# Substitutions in a nanobody against 15-hydroxyprostaglandin dehydrogenase

The surface this nanobody covers, on 15-hydroxyprostaglandin dehydrogenase [NAD(+)] from Neopterygii, has three parts: a largely nonpolar stretch running from a helix into a loop, a helix bearing both greasy and polar side chains, and the polar strands and loops near the C-terminus. Every structure here is computed, and every gain, loss or tie is an estimate rather than a measurement.

Target: MALTLSGKAALVTGAAQGLGRGFAEILLQHGAKVALLDVNETAGSELKARFDEQYGADSTLFLPCDVSSEEQLTDAFAKTFERFGRLDIVCNNAGIGNENDWEKTVAINLNAVIRGTYLALQYMRKENRGHGGVIVNVASMAGLGPMLTNPVYTGTKHGVVGFSRALADASQVCNYGVRINILCPGFVNTDLLQSLTPNVHLEDSDKLKEEYKNLIGVLGMMEVQEVAAGFLELVRDESRNGAVLKVNKRSGTSFHTFS

Starting nanobody: QVQLQESGGGLVQAGGSLRLSCTASGRSLIYYNMGWFRQAPGKEREFVATVRRVGGVTDYADSVKGRFTISRDNAKNTVYLQMNSLKPEDTAVYYCAAKYFIDGREEEDYYYWGQGTQVTVSS

Numbering runs sequentially along each chain, not by an antibody scheme. Each step makes a substitution in the template, meaning the best design so far.

1. Q: Does Tyr111→Leu in CDR3 qualify as an improvement? A: It doesn't; predicted binding is flat. The tyrosine rests against the target's Arg250 and Ser251, while leucine keeps Arg250 and trades Ser251 for Val218. The binder's Glu106 also stops packing on the target's His256. The aromatic ring seems dispensable, but the template stays as it is.

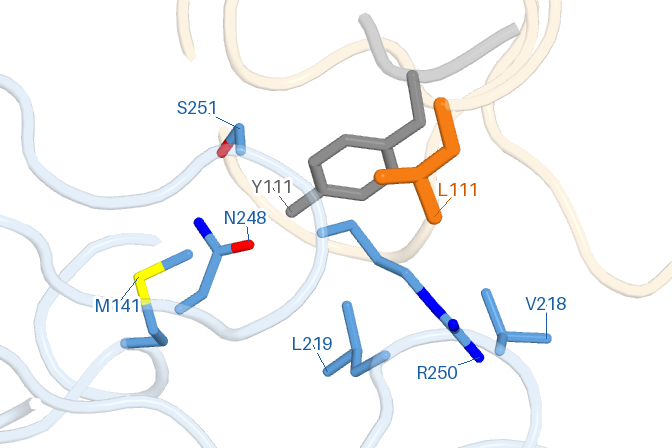
Tyr111→Leu near the target's Val218, Arg250 and Ser251, with the old side chain gray, the new one orange and target residues blue. Throughout, dashed lines are the polar contacts of just the one model drawn; a bond that most other predictions lack is treated as absent in the text.

2. Q: Would Glu106→Asp in CDR3 make the binder better? A: Probably, yes; predicted binding rises. Both acids form a salt bridge with the target's Lys246 and hydrogen bonds with His256 and Thr257, though aspartate no longer packs on His256. The binder's Glu108 gains contacts with the target's Ser251 and Ser254, while some packing elsewhere is rearranged or lost. The shorter side chain may hold the same polar network with less flexibility and let its neighbors settle closer. Asp106 joins the template.

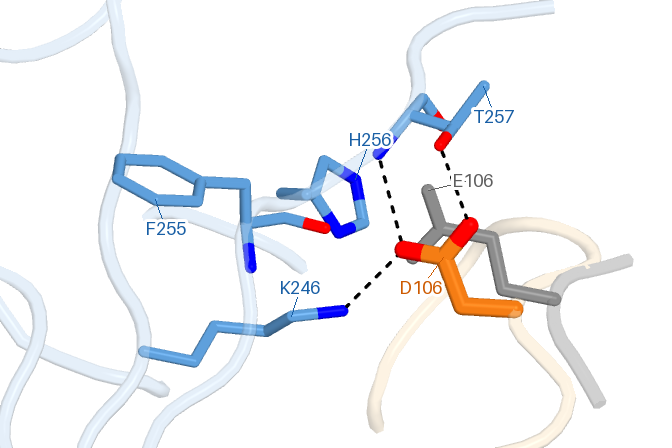
Glu106→Asp beside the target's Lys246, His256 and Thr257.

3. Q: Does Arg105→Pro in CDR3 weaken or strengthen the grip? A: It is predicted to weaken it. The arginine has no consistent partner in this template, and proline only grazes the target's Thr257 and Ser259. However, the binder's Asp109 loses its packing against the target's Lys246. Proline restricts the backbone, so it may distort the loop that presents the nearby acids. Arg105 stays.

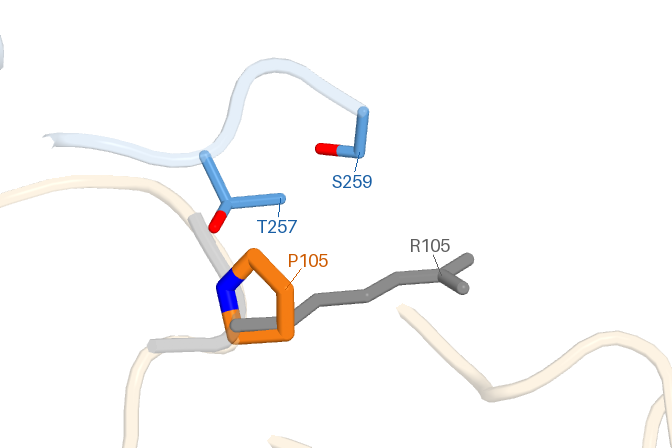
Arg105→Pro near the target's Thr257 and Ser259.

4. Q: Does Tyr111→Val damage the interface? A: No, it likely benefits predicted binding. In this template the tyrosine touches the target's Val218, Leu219 and Arg250, whereas valine touches only Arg250. The binder's Arg27 takes over the salt bridge to the target's Glu211 from Arg53, which now hydrogen-bonds to the backbone of the target's Pro146. The binder's Tyr31 moves from Asn214 onto Glu211, and Tyr32 leaves Val218. A compact side chain may let the loops reseat in a way the larger leucine does not, although leucine was tried on an earlier template. Val111 is carried forward.

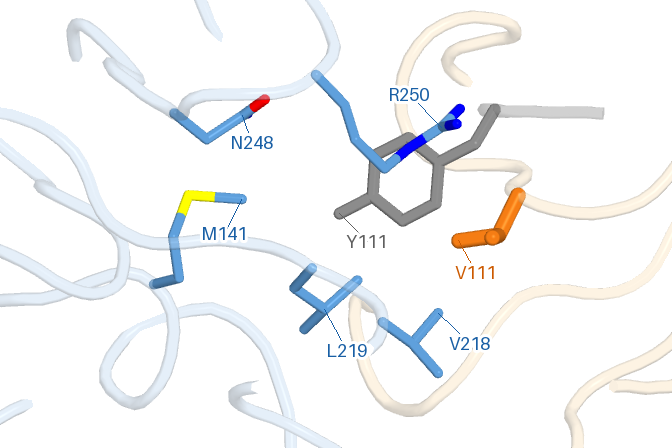
Tyr111→Val near the target's Val218, Leu219 and Arg250.

5. Q: If I introduce Asp106→Asn, does binding go down? A: Yes, it is predicted to drop. Asparagine still packs on the target's Thr257 and bonds to its backbone, but loses the Lys246 salt bridge and the hydrogen bonds to the His256 and Thr257 side chains. The binder's Glu108 also loses its bond to the target's Ser254. Since the amide is nearly the same size as the acid, the missing charge is the likely cause. Asp106 stays.

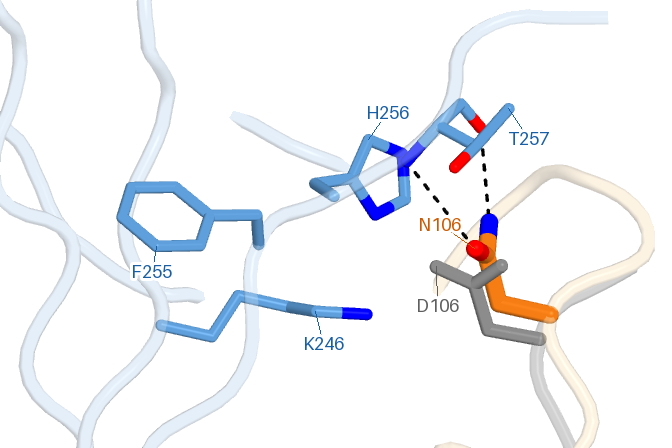
Asp106→Asn beside the target's Lys246, His256 and Thr257.

6. Q: Would Asp109→Thr in CDR3 be preferred over the template? A: No, the template is predicted to bind far better. Aspartate forms a salt bridge with the target's Lys246, which threonine hardly reaches. The binder's Arg53 also leaves the target's Pro146 and Leu148 and replaces Arg27 at Glu211. One acid nearby is evidently not enough for this lysine, as the loss comes with Asp106 still in the sequence. Asp109 is kept.

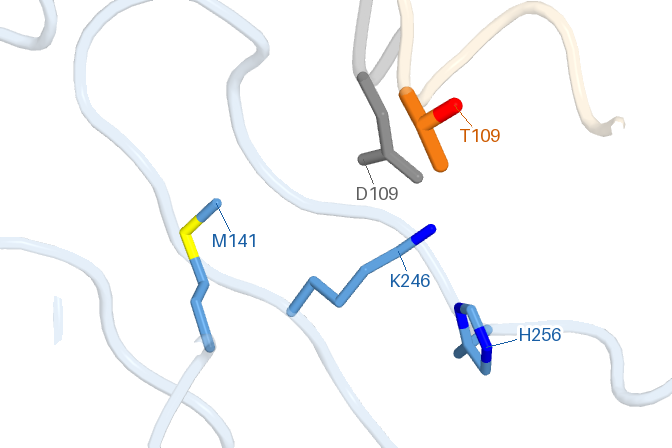
Asp109→Thr with the target's Met141, Lys246 and His256.

7. Q: On a budget that covers only improvements, does Ile102→Val in CDR3 qualify? A: It doesn't; computed binding is level. Isoleucine lies against the target's Met141 and Leu144, and valine, one carbon smaller, keeps only Met141. The binder's Gln1 picks up a hydrogen bond to the target's Asn214. Either branched nonpolar side chain appears adequate here, and the template keeps isoleucine.

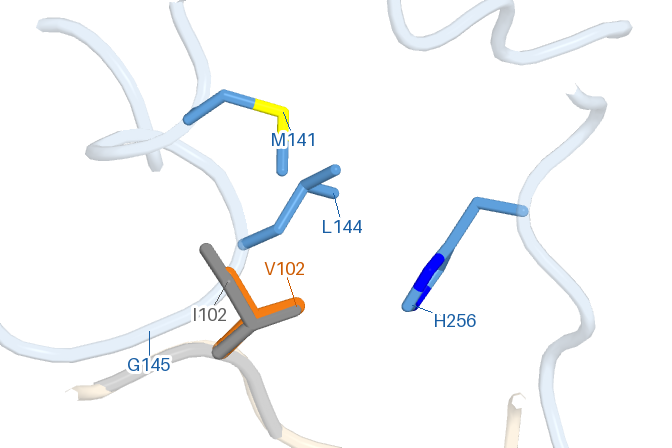
Ile102→Val beside the target's Met141 and Leu144.

8. Q: Would Asp103→Glu in CDR3 improve the binder? A: Probably not; the prediction looks unchanged. Both residues make a backbone-to-backbone hydrogen bond with the target's Leu144, which plausibly explains why side-chain length matters little. Glutamate adds packing on the target's Gly145 and Pro146, while the binder's Arg53 loses Leu148. Asp103 remains.

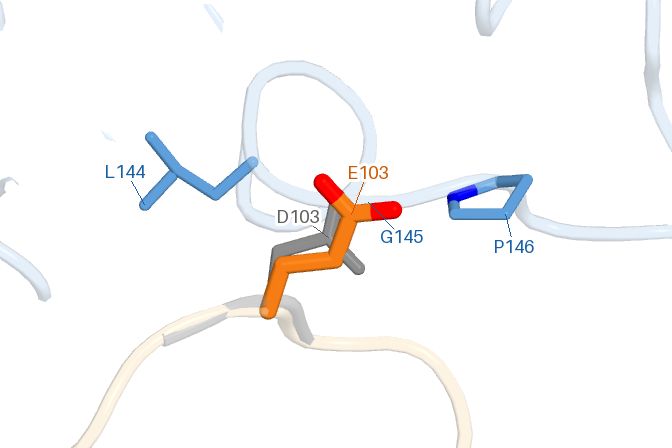
Asp103→Glu beside the target's Leu144, Gly145 and Pro146.

9. Q: Does Tyr31→Arg in CDR1 loosen or tighten the grip? A: It loosens it, by prediction. Tyrosine packs against the target's Glu211, whereas arginine forms a salt bridge with it and touches Asn214. But the binder's Arg27 loses its own bridge to Glu211, and Arg53 loses the target's Pro146 and Leu148. The new charge seems to displace an existing pair instead of adding to it. Tyr31 stays.

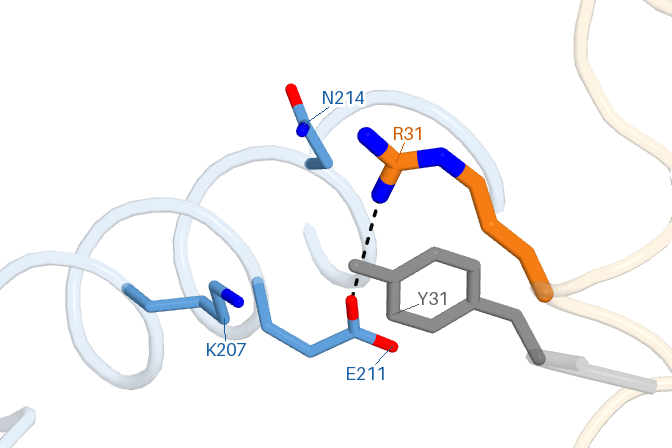
Tyr31→Arg near the target's Lys207, Glu211 and Asn214.

10. Q: Does Glu108→Tyr in CDR3 harm the interface? A: Yes, modelled binding likely suffers. In this template, glutamate forms a salt bridge with the target's Lys246 and a hydrogen bond with Ser254. Tyrosine makes neither and only brushes Ser251 and Ser254, while the binder's Asp106 stops packing on the target's Thr257. A bulky neutral ring appears a poor substitute for the acid, so Glu108 is retained.

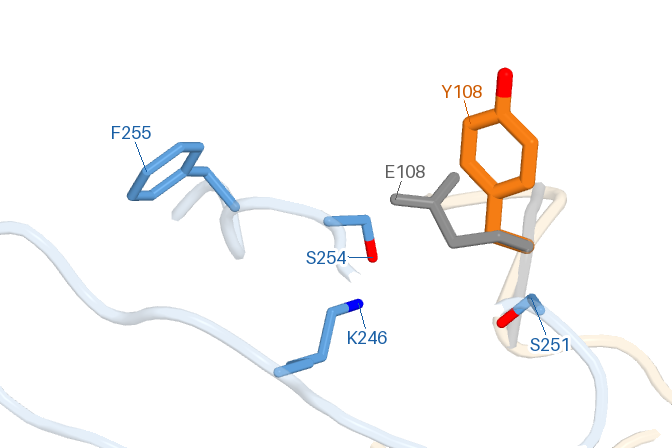
Glu108→Tyr near the target's Lys246, Ser251 and Ser254.

11. Q: If I introduce Phe101→Arg in CDR3, does binding fall? A: Yes, predicted binding falls steeply. Phenylalanine nestles against the target's Met141, Gly145, Pro146 and Met147. With arginine, the nanobody cannot be placed reliably, so its new contacts are unknown. A reasonable inference is that this nonpolar patch suits a ring and offers little to offset burying a charge. Phe101 stays.

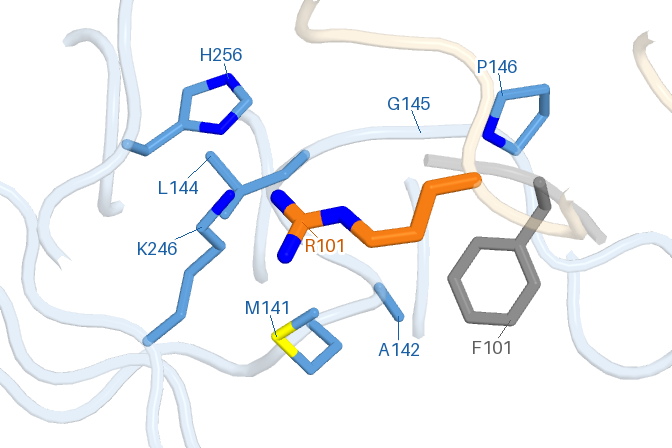
Phe101→Arg, laid onto the earlier design's pose, with the target's Met141, Gly145 and Pro146.

12. Q: Would Tyr110→Phe in CDR3 be preferred for engaging the target? A: No; neither version is predicted to bind better. Tyrosine bonds to the target's Arg250 through its own backbone, while phenylalanine makes only faint contact there. The contacts don't explain why losing that bond costs so little, but the hydroxyl has no target partner to lose. The template keeps tyrosine.

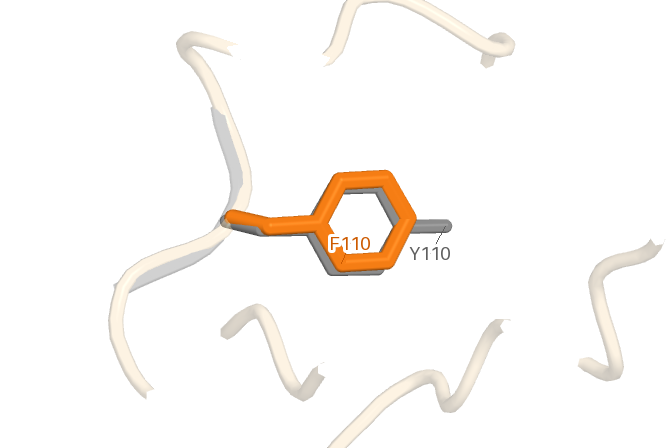
Tyr110→Phe, with no target residue close enough to be drawn.

13. Q: Does Glu108→Arg count as a gain? A: It doesn't; predicted binding goes down. Arginine gives up the Lys246 salt bridge and the Ser254 hydrogen bond, making backbone-mediated bonds with the target's Arg250 and Thr253 instead. The binder's Asp106 also loses its hold on the target's Thr257. As with tyrosine, removing the acid seems to unsettle the surrounding network, and a positive charge may also be repelled by Lys246. Glu108 stays.

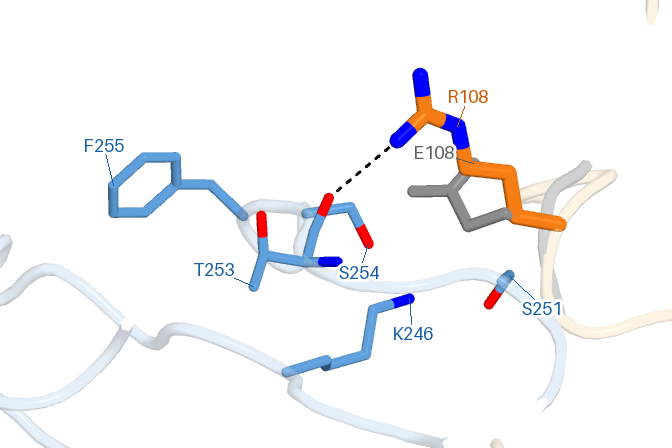
Glu108→Arg near the target's Lys246, Thr253 and Ser254.

14. Q: Would Tyr100→Asp in CDR3 make a better binder? A: Probably not; computed binding looks much the same. Tyrosine hydrogen-bonds to the target's Asn214 and lies across Leu215, Val218 and Leu219, whereas aspartate keeps only Leu219. The pose shifts: the binder's Tyr31 moves onto Asn214, Tyr32 onto Val218, and Arg53 replaces Arg27 at Glu211. That rearrangement may compensate for the lost ring. Tyr100 remains.

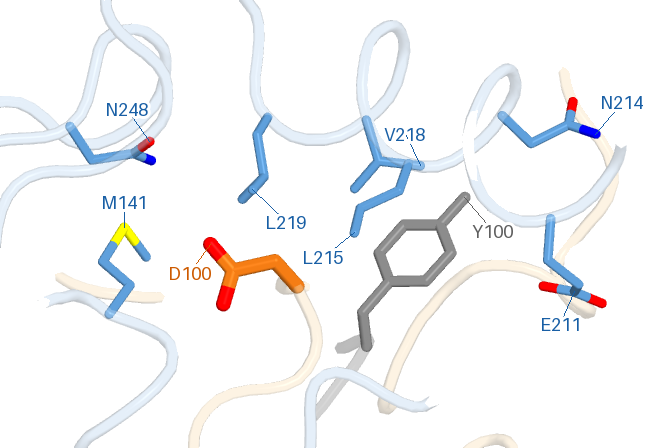
Tyr100→Asp beside the target's Asn214, Leu215, Val218 and Leu219.

15. Q: Does Asp103→Pro weaken or strengthen the grip? A: It is predicted to weaken it greatly. The backbone hydrogen bond to the target's Leu144 disappears, and proline merely skims Leu144, Gly145 and His256. The binder's Arg53 also loses the target's Pro146 and Leu148. Proline has no backbone NH and constrains the loop, which could explain why it fails where glutamate is tolerated. Asp103 stays.

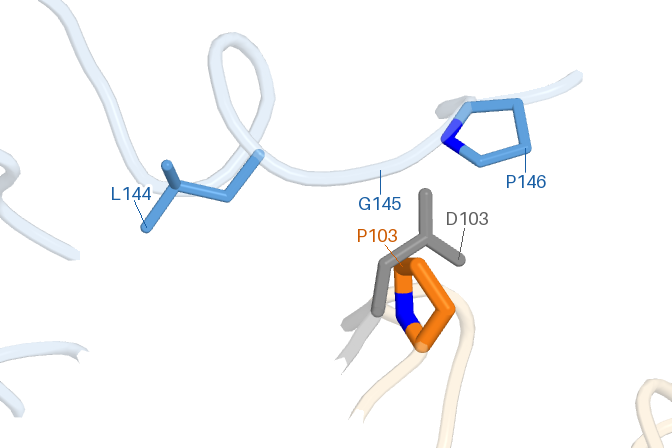
Asp103→Pro beside the target's Leu144, Gly145 and Pro146.

The best design overall carries Glu106→Asp + Tyr111→Val. It is predicted to bind far better than the starting nanobody, and its interface is modelled with confidence.

Final nanobody: QVQLQESGGGLVQAGGSLRLSCTASGRSLIYYNMGWFRQAPGKEREFVATVRRVGGVTDYADSVKGRFTISRDNAKNTVYLQMNSLKPEDTAVYYCAAKYFIDGRDEEDYVYWGQGTQVTVSS

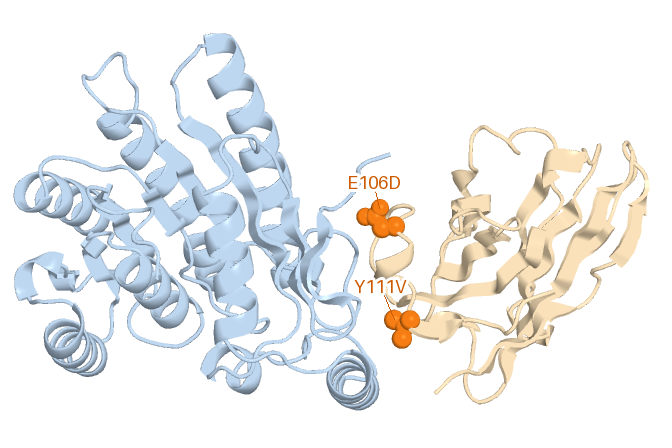
The final complex, with the target pale blue, the binder pale orange and the side chains that differ from the start as orange spheres.

So what does this target want? The predictions favor a CDR3 that meets the target's Lys246 with acids at binder positions 106, 108 and 109, with aspartate ahead of glutamate at 106. They also favor phenylalanine at 101 against the target's nonpolar Met141–Met147 stretch, isoleucine or valine at 102, and a residue at 103 whose backbone can pair with the target's Leu144. At 111, compact valine is preferred to tyrosine, while positions 100 and 110 tolerate the substitutions tried.

The changes to avoid, on these predictions, are neutralizing or reversing any of those acids, putting arginine at 101, placing proline at 103 or 105, and adding an arginine at 31 that competes for the target's Glu211.